Changing a minibinder against a copper-binding protein

The target was a copper-binding protein from Alphaproteobacteria, possibly a single domain of it: MRKILYLFLTLLISSAAFADKNMKIGKKGKISDVTRTIQVKMYDNYYEPNSFSFKKGETVKFEVINAGELVHEFNIANAMLHLKHQPEMSKMVEHEILLPDSIDKEKMKNMGKTDHAMGHAHSNSVLLSPNEKGTIIWKFVNAVNIEIACNVPGHYQDGMIAAVNLN

The starting design was an 83-residue minibinder: SAEEELERAFQRSLKAFRKAMKAHRKRRKGMGPEEAEEDAKRLVREYDAAFGREIRAIPGATPRQILRAQARLLIEMAKLVEE

Modelled complex:
């Protein structure tokens, strides 16, 4: 009974706190608000540059290329969200959507119709095979403890993380 | 074979992580929610990194086998964190 009541209250409070928490990593930005464009290269298993410094509330355009030989992710979040995302990425591996050096885009699209996590449709992230490019326009409003990371299984723990300082 | 060595490494790592999580659950009784979450996160990162180093050293383990093994441990650790 206590666990059931606690879970129910947690779900109600978590819904409001979840909406607030979602705002704590920023949001998709508008191209008209972009103050700078940053070129990012992903290698096996690191970013170049591996640290960033922006103003609080700044809208930044990231132009990302995977220059490595493995699949990599460029994900703007906090450490807790990265850890929560990693089991989702791991299930993409189990379903053979995510392979070491390729993504089965047809399977990702088809399974994404019934399981959002399998589709990897996140506004804060791009998941790129070797030589692929992606763009994120991100507004760092109400953003706290941000790090950019790759959540491909094993890559986060190998240190594929870039620091983000908001001043 | 590489598959047999991978399975032994997986079982060892999972067993060690279960033990670490038992200790974590005792420690978190004196922690706030954010501190407890950070402690569990540290353990996941630590055990995942150690496992990754071990399995990459297994002769004959392919990139696909390594990725699958890493993914499998992350899923099992996530279940244990939620218990």
């Amino acid at each position: 009974m206590r666990k059931i009541l606690y879970l129910f209250l947690t779900l109600l409070i978590s819904s409001a706190a979840f909406a607030d928490k979602n705002m704590k990593i920023g949001k998709k930005g508008k191209i008209s608000d972009v103050t700078r464009t940053i070129q990012v290269k992903m290698y096996d298993n690191y970013y170049e540059p591996n640290s960033f410094s922006f103003k609080k509330g700044e809208t930044v355009k990231f132009e990302v290329i995977n220059a490595g030989e493995l699949v990599h992710e460029f994900n703007i979040a906090n450490a807790m969200l990265h850890l929560k995302h990693q089991p989702e990425m791991s299930k993409m591996v189990e379903h053979e959507i995510l392979l070491p050096d390729s993504i089965d885009k047809e399977k990702m699209k088809n399974m994404g119709k019934t399981d959002h996590a399998m589709g990897h449709a996140h506004s804060n992230s791009v998941l790129l095979s070797p030589n692929e490019k992606g763009t994120i326009i991100w507004k760092f409003v109400n953003a706290v403890n941000i790090e950019i990371a790759c959540n491909v299984p094993g890559h986060y723990q190998d240190g594929m993380i870039a620091a983000v300082n908001l001043n | 074979s590489a598959e047999e060595e991978l399975e032994r490494a997986f079982q060892r790592s999972l067993k060690a992580f279960r033990k670490a999580m038992k200790a974590h659950r005792k420690r978190r009784k004196g922690m706030g929610p954010e501190e407890a979450e950070e402690d569990a996160k540290r353990l996941v990162r630590e055990y995942d990194a150690a496992f990754g180093r071990e399995i990459r050293a297994i002769p004959g383990a392919t990139p696909r086998q390594i990725l699958r093994a890493q993914a499998r441990l992350l899923i099992e650790m996530a279940k244990l964190v939620e218990e």

Two binder helices covered the site. Helix 2 ran past target M80 and L83 to target Y156, Q157 and D158. Helix 3 lay along the target's helical stretch from P87 to E94 and against the loops carrying L99, P100 and P153. Every structure and outcome here came from computation, and none was measured. Each mutant was built on the best design so far, called the template, and compared with it.

Mutant 1. D48→Y with L67→Y ranked far worse than the starting design, which remained the template. Binder D48 had hydrogen-bonded to target Q157, and binder L67 had nestled among target V93, L99, P100 and P153. The mutant could not be placed reliably on the target. Tyrosine may have been too bulky for the leucine's hydrophobic niche, but the change at 48 could also have been responsible.

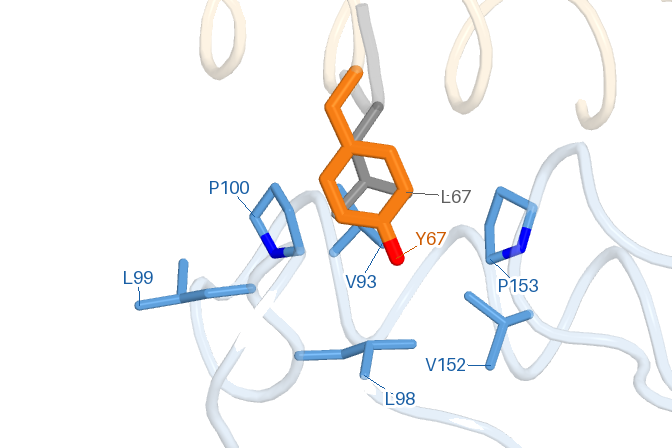
L67→Y beside target V93, L99, P100 and P153, with the old side chain gray, the new one orange and the target's residues blue. Only one of the repeated predictions is pictured each time, with dashes for its possible hydrogen bonds; only those that persist from model to model count as bonds in the text.

Mutant 2. R56→N with R64→H was predicted to be tolerated, and the template stayed. Binder N56 lost the arginine's salt bridge to target D158, while binder H64 still rested on target P100. That salt bridge therefore looked dispensable.

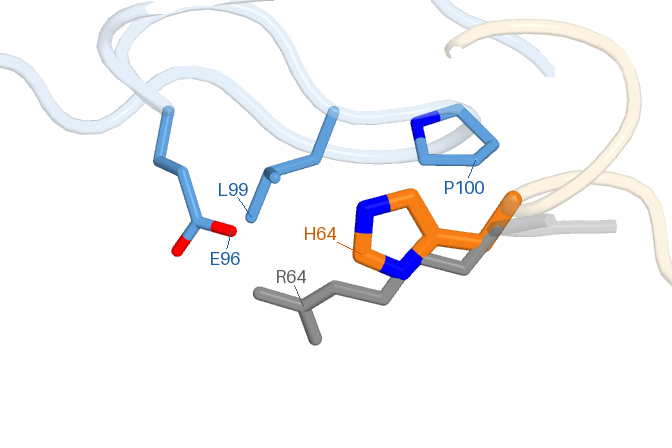
R64→H near target E96, L99 and P100.

Mutant 3. For R56→Q with A71→G, the predicted effect was negative, and neither was kept. Binder Q56 only grazed target D158. Binder G71 made a backbone hydrogen bond to target S90, but lacked the methyl group that had fitted against target S90, V93 and P153. Since mutant 2 had managed without R56, the glycine was the likelier cause, removing packing and perhaps loosening the helix.

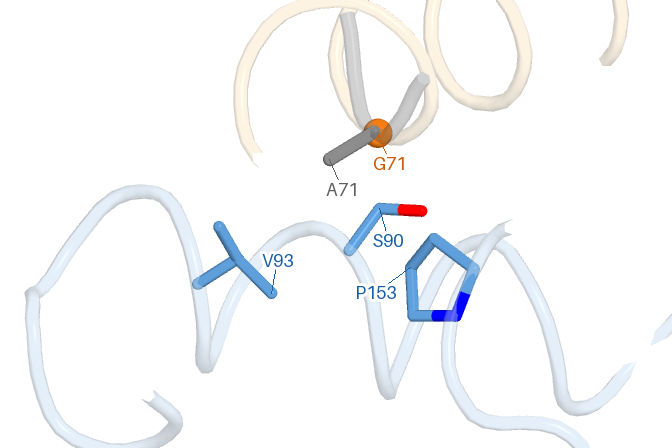
A71→G facing target S90, V93 and P153.

Mutant 4. R45→F with R64→F scored above the template and replaced it. Binder F45 kept the contact with target Y156 and added Q157, while binder F64 extended from target P100 to L99. Either ring could have helped by covering more surface, apparently outweighing the loss of a salt bridge between binder R68 and target E96.

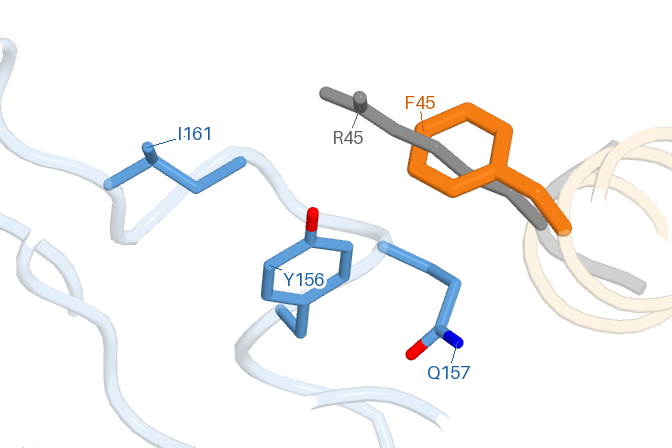
R45→F near target Y156, Q157 and I161.

Mutant 5. F45→W with Q70→M was predicted to be severely damaging, and both were dropped. Binder W45 still lay against target Y156 and Q157, and binder M70 against target P153 and G154. With the partners unchanged, the contacts did not explain the fall.

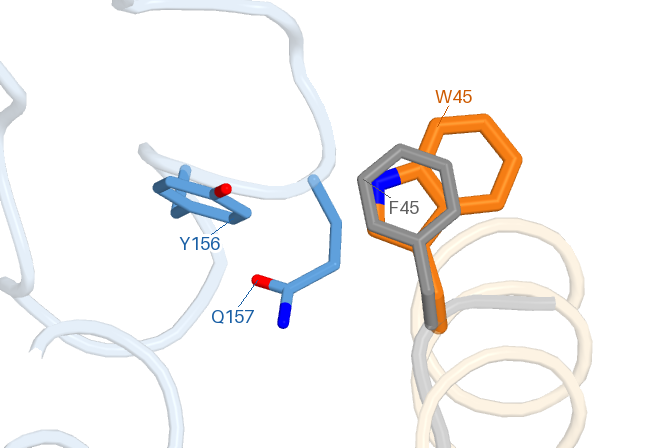
F45→W beside target Y156 and Q157.

Mutant 6. F64→R with I75→L ranked better and became the template. The restored binder R64 formed a salt bridge with target E96 while staying on P100, and binder R68 regained its own bridge to E96. Binder L75 kept the isoleucine's contacts with target S90, K91 and E94 and also reached P87. Charge pairing, the leucine's shape or both may have helped. Evidently the ring at 64 was not essential.

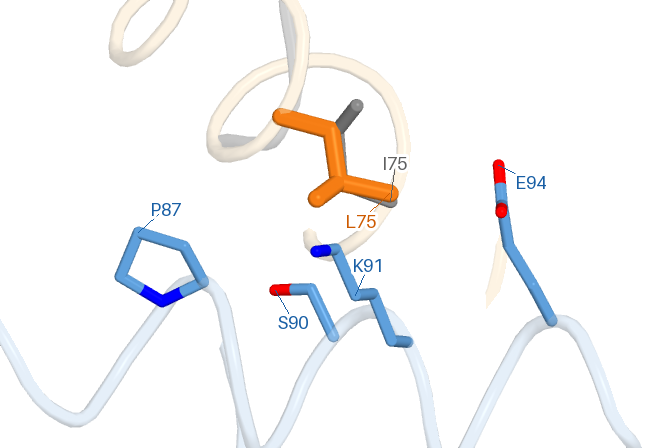
I75→L along target P87, S90, K91 and E94.

Mutant 7. K41→W with A71→W scored far below the template and was set aside. Binder K41 had lain across target A79, M80 and L83, and binder A71 had sat close against target S90, V93 and P153. No dependable binding arrangement emerged. A tryptophan in the alanine's small space would plausibly force the helices apart, although W41 could not be cleared of blame.

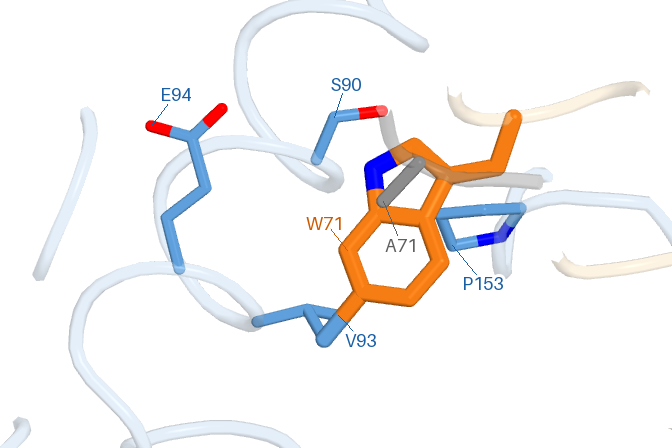
A71→W facing target S90, V93, E94 and P153.

Mutant 8. A71→Y with E83→L had a strongly negative predicted effect, so the template stood. Again the model found no convincing complex. Binder E83, the last residue of its chain, had made no lasting contact with the target, which pointed to crowding by the ring at 71 as the probable cause.

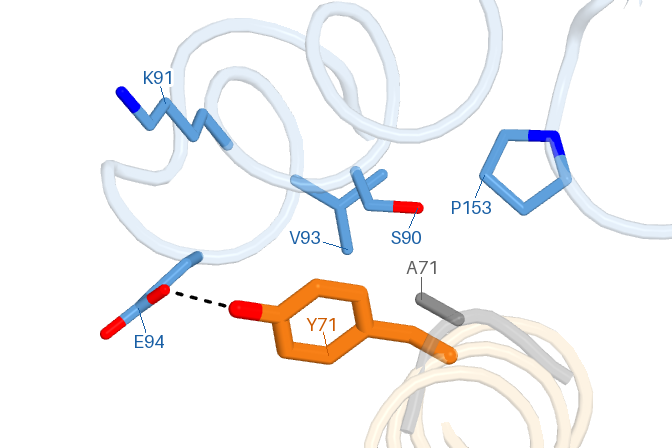
A71→Y facing target S90, K91, V93, E94 and P153.

Mutant 9. R64→H with L75→M ranked worse and was not carried forward. Binder H64 stayed on target P100 but lost the salt bridge to E96. Binder M75 held target P87 and S90 while letting go of K91 and E94. Histidine had been tolerated in mutant 2, but there it had no salt bridge to give up; here either loss might have mattered.

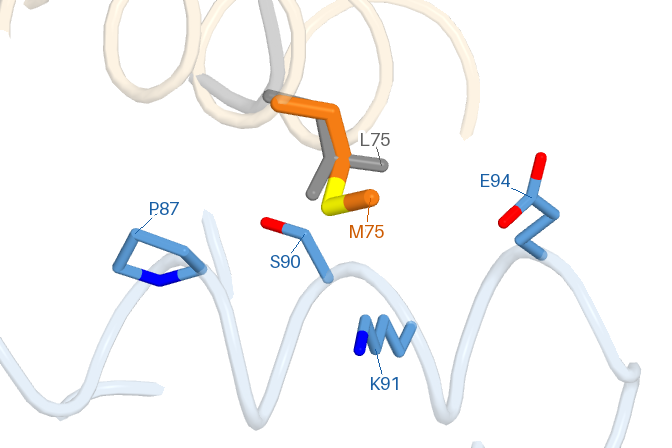
L75→M along target P87, S90, K91 and E94.

Mutant 10. R56→M with E82→Q scored about level with the template, which was retained. Binder M56 gave up the salt bridge to target D158, binder residue 82 had no stable partner before or after, and binder L75 slipped off target E94. Once more, the charge pair at 56 seemed to contribute little.

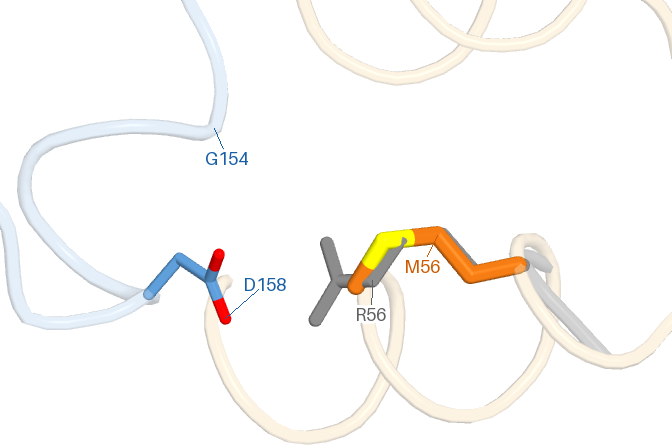
R56→M near target G154 and D158.

Mutant 11. K41→M with L74→Q was predicted to be advantageous, and the pair entered the template. Binder M41 left target A79 but stayed on M80 and L83, offering an uncharged chain to those hydrophobic residues. Binder Q74 preserved the leucine's contact with target P153 and added hydrogen bonds to Q86 and S90. Binder E37 also gained packing and a salt bridge with target K84. Both changes seemed to match their surroundings, but their contributions were not separated.

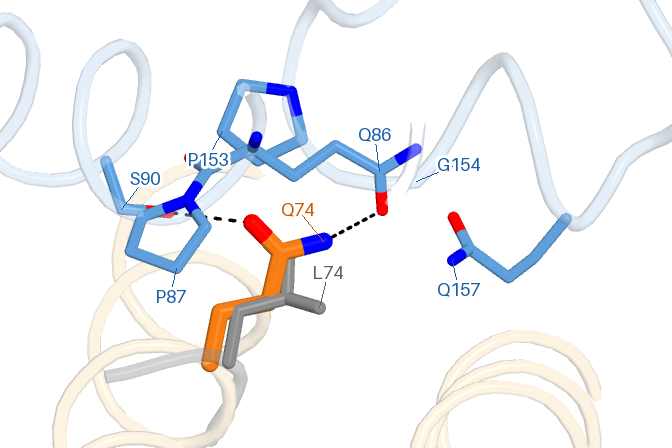
L74→Q among target Q86, P87, S90, P153 and Q157.

Mutant 12. The predicted effect of E38→L with A49→Q was roughly neutral, and neither was adopted. Binder L38 touched target M80, as the glutamate had, and binder Q49 added a hydrogen bond to the backbone of target Q157. Meanwhile binder E37 and R56 lost their packing against target K84 and D158, respectively, perhaps cancelling any gain.

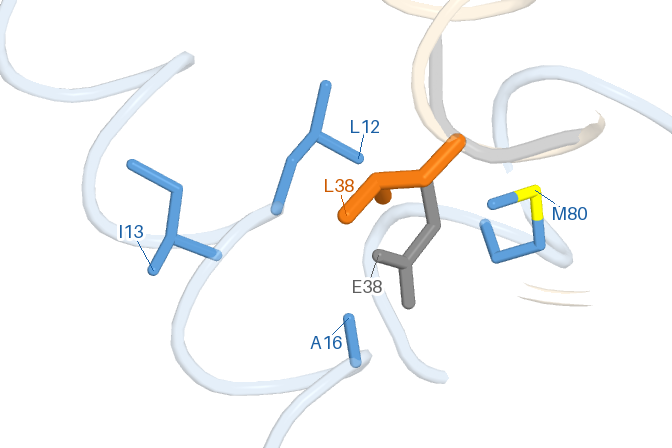
E38→L with target L12, I13, A16 and M80, the old binder overlaid on the new pose.

Mutant 13. A71→L with Q74→M ranked far below the template and was discarded. The binder had no trustworthy position on the target. Methionine could not supply the hydrogen bonds from binder Q74 to target Q86 and S90, but earlier templates had docked with a nonpolar leucine there. Crowding at binder position 71, against target S90, V93 and P153, was thus the stronger suspect.

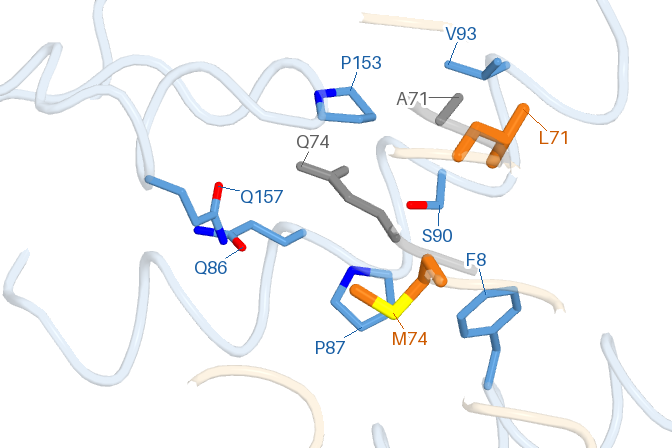
Q74→M and A71→L near target Q86, P87, S90, V93 and P153.

Mutant 14. M41→F with Q70→N was predicted to be tolerated, leaving the template as it was. Binder F41 covered target M80 and L83 and also reached K84, while the shorter binder N70 still met target P153 and G154. There appeared to be room for a ring at 41 and a smaller amide at 70, with no clear gain.

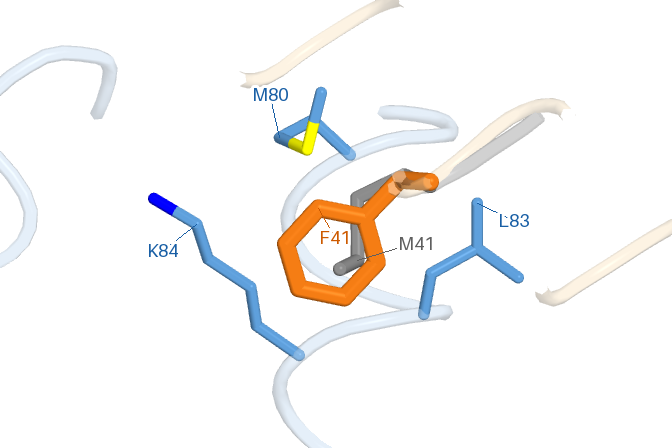
M41→F against target M80, L83 and K84.

Mutant 15. F45→Y with L75→M ranked about the same, and the template was kept. Binder Y45 touched target L83, Y156 and Q157, just as the phenylalanine had. Binder M75 lost target P87 but this time held S90, K91 and E94. Methionine at 75 was therefore not always harmful, so mutant 9 may have owed its result to H64 or to the combination.

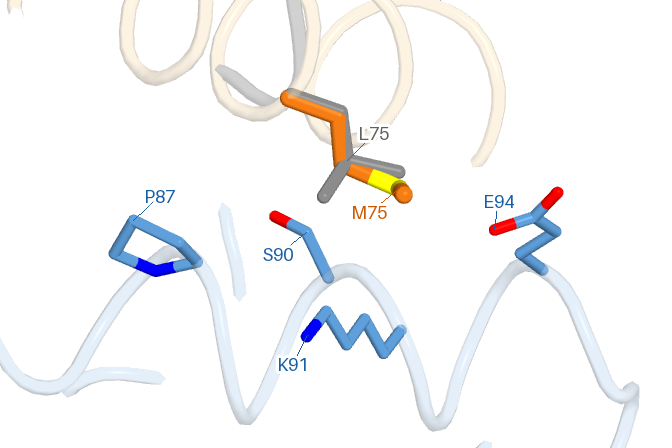
L75→M beside target P87, S90, K91 and E94.

The best design overall was mutant 11, which carried K41→M, R45→F, L74→Q and I75→L. It ranked far better than the starting design, and its interface was predicted with confidence.

Its sequence was: SAEEELERAFQRSLKAFRKAMKAHRKRRKGMGPEEAEEDAMRLVFEYDAAFGREIRAIPGATPRQILRAQARLQLEMAKLVEE

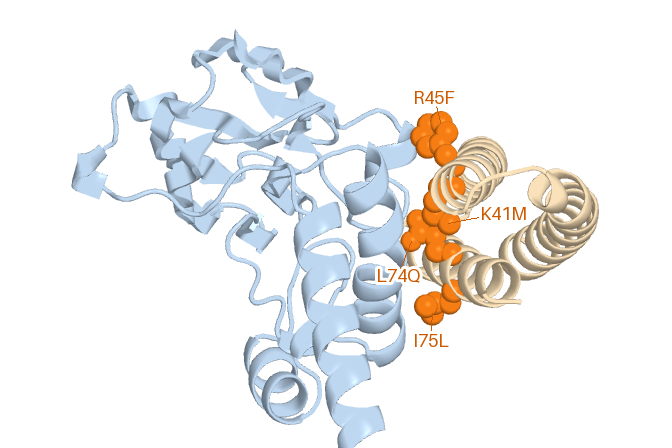
The final complex, with the target pale blue, the binder pale orange and side chains differing from the start as orange spheres.

So what did this target want from a binder? On helix 3, the predictions favored alanine at 71, tight against target S90, V93 and P153, with L67 in the neighboring hydrophobic niche. They also favored glutamine at 74, bonding to target Q86 and S90, leucine at 75 along the target helix, and an amide at 70. Arginine suited 64, beside target P100, although its salt bridge to E96 was absent from the final model.

On helix 2, they favored methionine or phenylalanine at 41, over target M80 and L83, and phenylalanine or tyrosine at 45, against target Y156 and Q157. Binder D48 kept its hydrogen bond to target Q157, and binder E37 paired with target K84, whereas position 56 accepted uncharged residues.

Because the changes came in pairs, these preferences remained inferences. The predictions argued most consistently against replacing A71, above all with anything larger, and also against Y48 together with Y67, or W45 together with M70.